The target is a type II toxin-antitoxin system PemK/MazF family toxin from Bacillus.

Target sequence: MAKFNQNRSFFRGEVYFVNFPREPKLGKESSRIMEGPHRAVVLFDSTFPRKTVVVLPITSLYSDKNTTKDTISSDVILKRLEYTNLNGNDAIYNNTITRDSFIKVDQIRSVSRNYLERHVGKILEKDMVKVDLQLINVLSLQETIEEIIEQRVEERLLEIVEQQEIENNQD

Starting nanobody, numbered sequentially along the chain: QVQLAESGGGLVQPGGSLRLSCSASGGTDGIGIMGWYRQAPGKQRELVASINLFDDGSTNYADSVKGRFTISRDNVEKRVYLEMNNLKPEDTAVYYCNALSDYREYWGQGTQVTVSS

In silico complex, binder last:
């Protein structure tokens, strides 16, 4: 039985418990896809006009036997000590994670909003910036971003040249 | 599967003290934070205090209880204690033990604390 209303308000960067569905076995070997209950960070606000939500799963750095898990370059590390003892409006970050953890940016998932269970907390802005950078990497957006930057630089240079020509032609 | 057992609630006069205890049993290895929430009639459930069981015992307190309540832990048994001093009528509520693991949240059945003037 769902404990939470699917029409609830939520914002990018908030963390919920999500019970990810199990993937069918299509091959002989284990899948690396996150399954079952995990913390997950939402990537857009509830105002986005869909009944789904895009999330990234979060897992602890430690196995059940307290050994350290392997990470890859797109994982974003979350430090437990940054998610405790915050005051006032920043108390929302407290206890988002219980120990050092990482966001698996490569495992982008679309799920029904009904899968958002308990609100757990929120990811710090500095860590969300790291998520944004890794989304660019994982989604292979570097060339598109470079093209946009080149266009903006070209536009700005043309503005500067035009302003200089106006100033040079004035008395 | 995980069960939380609270004890220590009751009736106390203003200015008095109570000590709550909560223990977790049944598959507790992943539990990293324990503590208490409280709910007064007609109000939303609110955090009172929590303590981390994986690190050096970092704590969080609601502003309304800072300096009066102290949370502590038994590192061996997944048990936490809430020492409640200088109790006020505003502290009257059902107090629920809460535990957070890597995977989900667990709740106790609650214990009534009544501060009667």
């Amino acid at each position: 039985m769902a404990k939470f209303n699917q029409n609830r308000s939520f914002f990018r960067g908030e963390v919920y418990f999500v019970n990810f569905p199990r993937e069918p076995k299509l091959g002989k070997e284990s899948s690396r896809i996150m399954e079952g209950p995990h913390r997950a960070v939402v990537l857009f606000d509830s105002t986005f006009p869909r009944k789904t939500v895009v999330v990234l799963p979060i897992t602890s750095l430690y196995s059940d036997k307290n050994t350290t898990k392997d990470t890859i370059s797109s994982d974003v590390i979350l430090k437990r000590l940054e998610y405790t003892n915050l005051n006032g409006n920043d108390a929302i970050y407290n206890n988002t994670i219980t120990r050092d953890s990482f966001i698996k940016v490569d495992q982008i998932r679309s799920v029904s909003r009904n899968y958002l269970e308990r609100h757990v907390g929120k990811i710090l802005e500095k860590d969300m910036v790291k998520v944004d950078l890794q989304l660019i990497n994982v989604l292979s957006l570097q060339e598109t971003i470079e093209e946009i930057i080149e266009q903006r630089v070209e536009e700005r240079l043309l503005e500067i040249v035009e302003q200089q020509e106006i100033e040079n032609n004035q008395d | 599967q995980v069960q939380l057992a609270e004890s220590g609630g009751g009736l106390v006069q203003p200015g008095g003290s109570l000590r709550l205890s909560c223990s977790a049993s049944g598959g507790t290895d992943g539990i990293g934070i324990m503590g208490w929430y409280r709910q007064a009639p007609g109000k939303q459930r609110e955090l009172v205090a929590s303590i981390n069981l994986f690190d050096d015992g970092s704590t969080n307190y609601a502003d309304s209880v800072k300096g009066r309540f102290t949370i502590s832990r038994d590192n061996v048994e997944k048990r936490v204690y809430l020492e409640m001093n200088n109790l006020k009528p505003e502290d009257t509520a059902v107090y629920y033990c809460n535990a957070l693991s890597d995977y989900r949240e667990y709740w106790g059945q609650g214990t009534q604390v009544t501060v009667s003037s």

Every structure and outcome here comes from computational prediction, not from an assay.

## Trial 1: Ser101

Q: The binder's Ser101, in CDR3, hydrogen-bonds through its backbone to target Arg39. Which is predicted to bind more strongly, S101H or the starting design?

A: The starting design, which remains the incumbent. His101 keeps the backbone bond, but binder Ser58 and Asn60 lose bonds to target Arg80 and Asn95. The larger side chain may disturb how the nanobody sits.

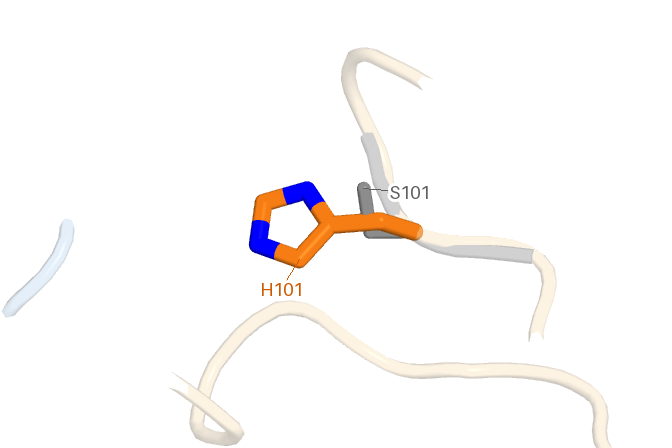
S101H, with the old side chain gray and the new one orange; target residues, blue in these close-ups, are too distant to appear. Throughout, dashed lines are the polar contacts of just the one model drawn; the text counts only contacts that most of the models share.

## Trial 2: Tyr103

Q: Tyr103, in CDR3, rests against target Pro37. Is Y103D predicted to be a stronger binder, a weaker one, or no different?

A: Stronger, and it becomes the incumbent. Asp103 still touches Pro37, so the aromatic ring seems dispensable. The contacts alone don't explain the gain.

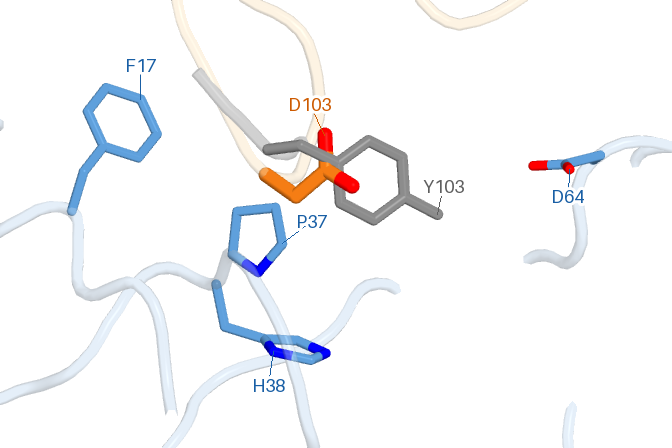
Y103D with target Phe17, Pro37, His38 and Asp64.

## Trial 3: Ser101 and Asp103

Q: Ser101 bonds to target Arg39, and Asp103 touches target Pro37. Is predicted binding lost with S101Y plus D103K?

A: Yes, it falls sharply, and the model finds no convincing complex. Bulk at 101 or positive charge near target Arg39 could be responsible; the pair can't be separated.

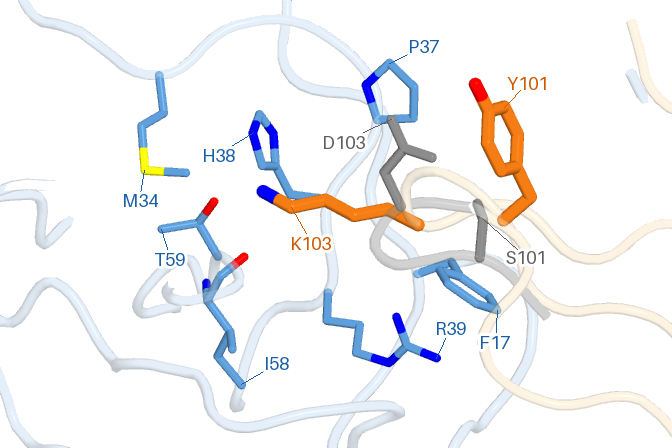
S101Y and D103K laid onto the earlier pose, near target Pro37, His38 and Arg39.

## Trial 4: Ser101

Q: Ser101 meets target Arg39 through its backbone. Would S101G be expected to bind more weakly than the incumbent, or more strongly?

A: More strongly, most likely, so it is carried forward. Gly101 keeps the bond. Binder Asp103 gains packing and a backbone-to-backbone hydrogen bond with target His38, although binder Asp102 loses its bond to target Ser60. Glycine's flexibility may let the loop settle against the target's strand.

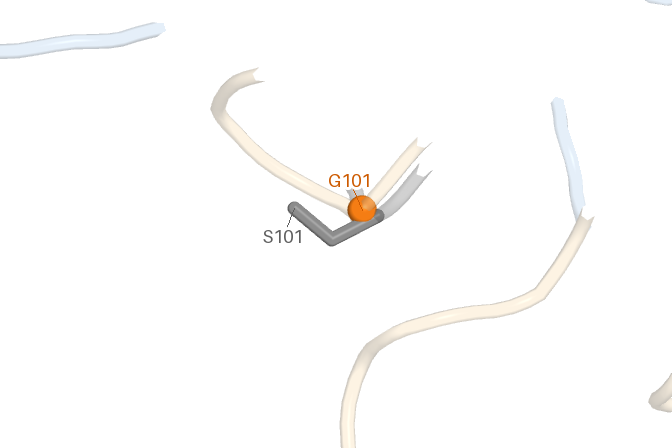
S101G, with no target residue close enough to draw.

## Trial 5: Phe54 and Leu100

Q: Phe54, in CDR2, packs against target Thr98 and Arg99, and Leu100, in CDR3, against target Phe17. Which way does predicted affinity move with F54V plus L100A?

A: Steeply downward. Val54 packs only on Arg99, Ala100 merely grazes target Arg39 and Thr98, and binder Asp103 loses its backbone bond to target His38. New hydrogen bonds elsewhere apparently can't offset shrinking two side chains.

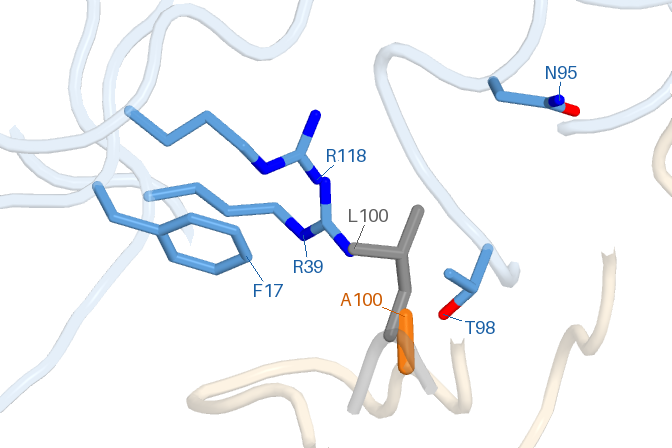
L100A with target Phe17, Arg39, Thr98 and Arg118.

## Trial 6: Ser58 and Asp103

Q: Ser58, in CDR2, hydrogen-bonds to target Arg80 and Thr84, while Asp103 makes two hydrogen bonds to target His38. How does S58A plus D103N rank against the incumbent?

A: The incumbent is predicted to bind more strongly. Ala58 has no hydroxyl and loses both bonds, and Asn103 keeps only the backbone-to-backbone one. Either loss could matter.

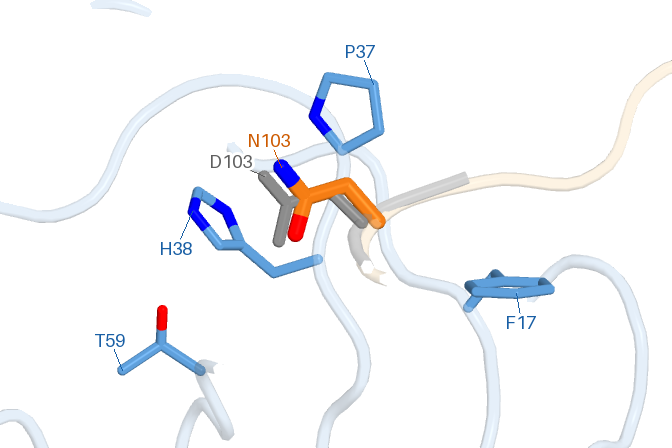
D103N with target Phe17, Pro37, His38 and Thr59.

## Trial 7: Ser50

Q: Ser50, in CDR2, hydrogen-bonds to target Asn95. Where does the prediction put S50K: stronger, weaker or unchanged?

A: Much weaker. Lys50 hardly reaches Asn95, and binder Asn52 loses its hold on target Arg80 and Thr98. A long, charged side chain probably fits poorly where serine made a short-range bond.

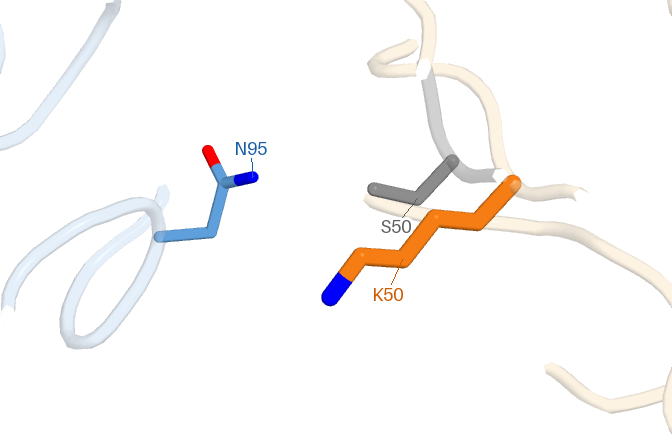
S50K beside target Asn95.

## Trial 8: Thr59

Q: Thr59, in CDR2, only brushes target Asn85. Does T59L cost any predicted binding?

A: Yes, it declines. Leu59 brushes Asn85 just as lightly, so the contacts offer no explanation.

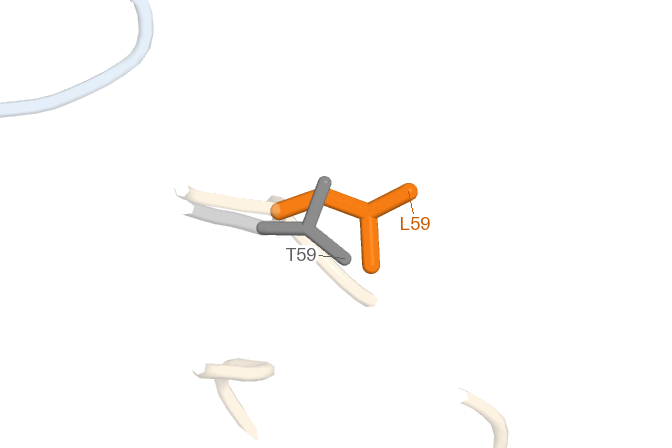
T59L, with no target residue near enough to show.

## Trial 9: Ser50 and Glu105

Q: Ser50 bonds to target Asn95. Glu105, in CDR3, packs against target Phe17 and Arg118 and forms a salt bridge with the latter. Should S50L plus E105W bind more weakly or more strongly?

A: Far more weakly, the model predicts, and no reliable pose emerges. Leucine cannot make serine's hydrogen bond, nor tryptophan the salt bridge, so both are suspects.

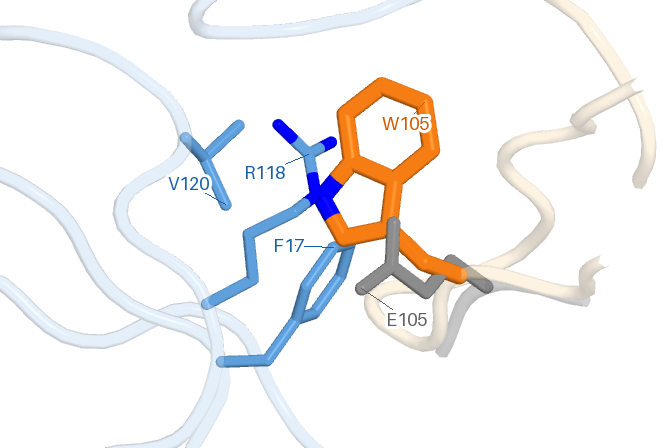
E105W laid onto the earlier pose, with target Phe17, Arg118 and Val120.

## Trial 10: Ile33 and Glu105

Q: Ile33, in CDR1, lies against target Asn95 and Thr98, and Glu105 pairs with target Arg118. In which direction do I33L and E105P together move computed affinity?

A: Far downward, leaving the binder's placement uncertain. Proline removes the charge and constrains the backbone, which may be enough, but leucine's share is unknown.

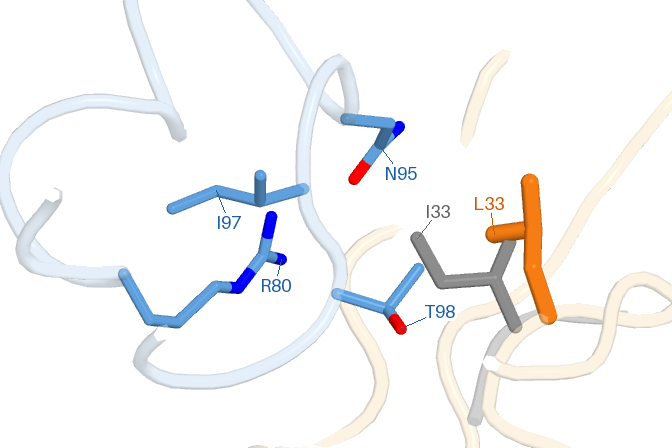
I33L with target Arg80, Asn95, Ile97 and Thr98.

## Trial 11: Asp103

Q: Asp103 packs against target His38 and hydrogen-bonds to it twice. Between D103N alone and the incumbent, which is the stronger predicted binder?

A: The incumbent. Asn103 touches target Pro37 and His38 but makes neither bond. The two side chains are nearly the same size, which suggests that the carboxylate itself matters.

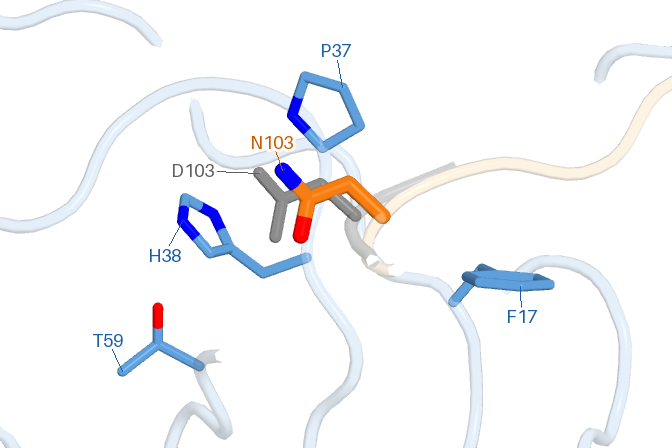
D103N near target Pro37 and His38.

## Trial 12: Glu105

Q: Glu105 lies against target Phe17 and forms a salt bridge with target Arg118. Does E105N sort as stronger, weaker or unchanged in predicted binding?

A: Much weaker, with no dependable pose. Asparagine is shorter and neutral, so the salt bridge is the likely casualty, as in both earlier replacements here.

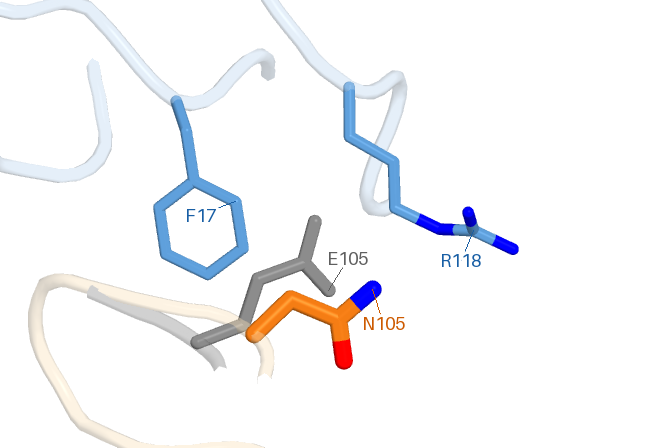
E105N with target Phe17 and Arg118.

## Trial 13: Phe54

Q: Phe54 covers target Thr98 and Arg99. Is modelled binding lost with F54D?

A: Yes, it drops heavily, and the model cannot place the binder with confidence. Aspartate could in principle pair with Arg99, but this site seems to need a broad packing surface more than a charge.

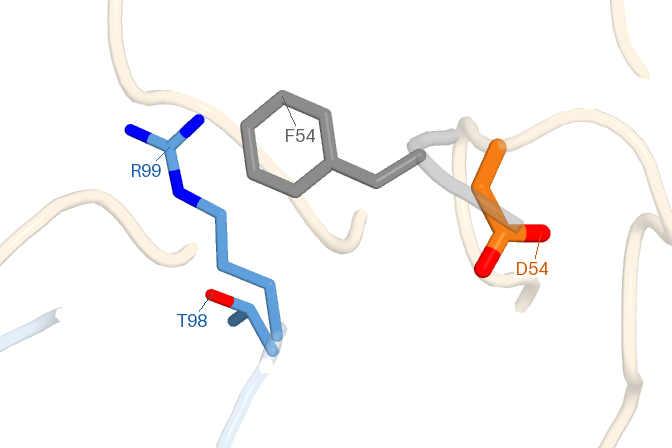
F54D laid onto the earlier pose, beside target Thr98 and Arg99.

## Trial 14: Leu100

Q: Leu100 packs against target Phe17. Would L100D be predicted to weaken binding or strengthen it?

A: Weaken it, most likely. Asp100 forms salt bridges with target Arg39 and Arg118, but the pose shifts, and binder Gly101 and Asp103 lose their backbone bonds to target Arg39 and His38. The short acid may reach the arginines only by pulling CDR3 out of place.

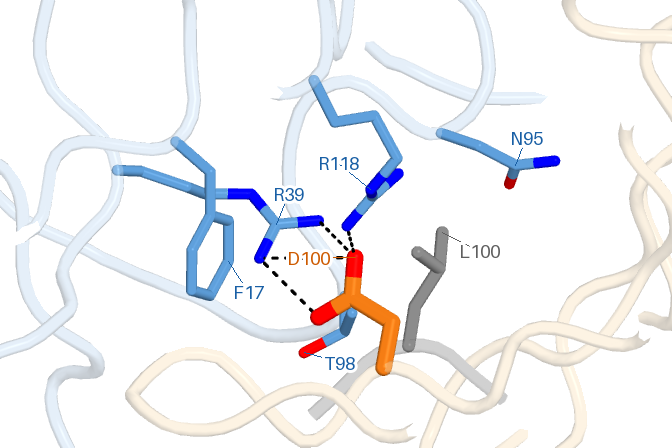
L100D with target Phe17, Arg39 and Arg118.

## Trial 15: Phe54 and Leu100

Q: Phe54 sits on target Thr98 and Arg99, and Leu100 on target Phe17. Where does predicted affinity go with F54W plus L100Q?

A: Upward, making this the new incumbent. Trp54 packs on the same two residues, Gln100 hydrogen-bonds to target Arg39 and Arg118, and binder Asp102 regains its bond to target Ser60. The larger ring may pack better, and glutamine may reach the arginines without straining the loop, but neither can be credited alone.

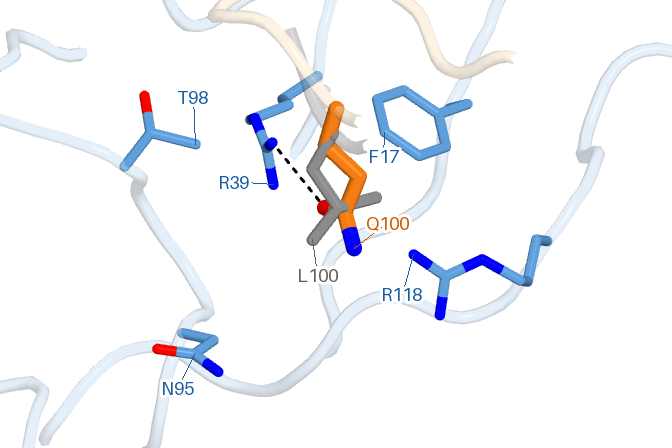
L100Q among target Phe17, Arg39 and Arg118.

## Trial 16: Ser58

Q: Ser58 hydrogen-bonds to target Arg80 and Thr84. Which ranks higher in predicted binding, S58L or the incumbent?

A: The incumbent. Leu58 only skims target Leu81, Thr84 and Asn85. Binder Asn60 picks up hydrogen bonds, but they apparently don't make up for the missing hydroxyl.

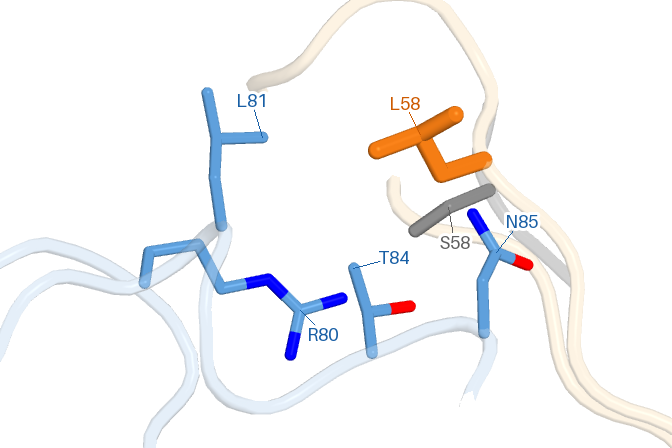
S58L with target Arg80, Leu81, Thr84 and Asn85.

## Trial 17: Asp102

Q: Asp102, in CDR3, bonds to target Arg39, Ser60 and Thr98 and forms a salt bridge with target Arg99. Is D102H computed to be stronger, weaker or the same?

A: Weaker. His102 keeps the Arg39 and Ser60 contacts but loses the Thr98 bond and the salt bridge, the probable cause of the decline.

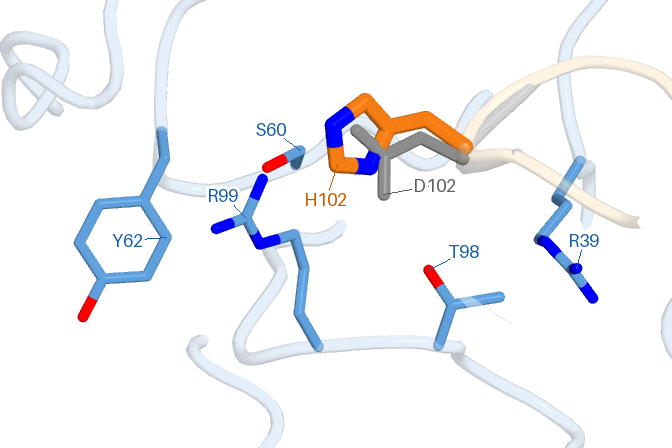
D102H with target Arg39, Ser60, Thr98 and Arg99.

## What the target wants

The best design carries F54W, L100Q, S101G and Y103D. It has a confidently modelled interface and is predicted to bind far more strongly than the starting nanobody.

Final sequence: QVQLAESGGGLVQPGGSLRLSCSASGGTDGIGIMGWYRQAPGKQRELVASINLWDDGSTNYADSVKGRFTISRDNVEKRVYLEMNNLKPEDTAVYYCNAQGDDREYWGQGTQVTVSS

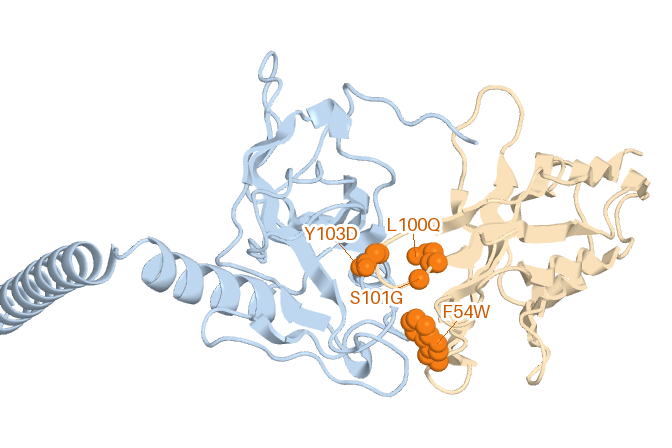
The final complex, with the target pale blue, the binder pale orange and the changed side chains as orange spheres.

The target offers an arginine-rich surface, and the predictions favor well-placed acids against it: binder Glu105 for target Arg118 and binder Asp102 for target Arg99. They also favor binder Asp103 beside target His38, and glycine at 101, where the backbone makes the contact. A large aromatic at binder position 54 suits target Thr98 and Arg99, while glutamine at 100, tested only alongside Trp54, bridges target Arg39 and Arg118. The small hydroxyls of binder Ser50 and Ser58 suit target Asn95 and the Arg80–Thr84 patch, respectively.

The predictions discourage bulk at binder positions 50, 58 and 101, small side chains at 54, and removing the acids at 102, 103 or 105. They also discourage adding an acid just because an arginine is near: aspartate lowers predicted binding at both 54 and 100.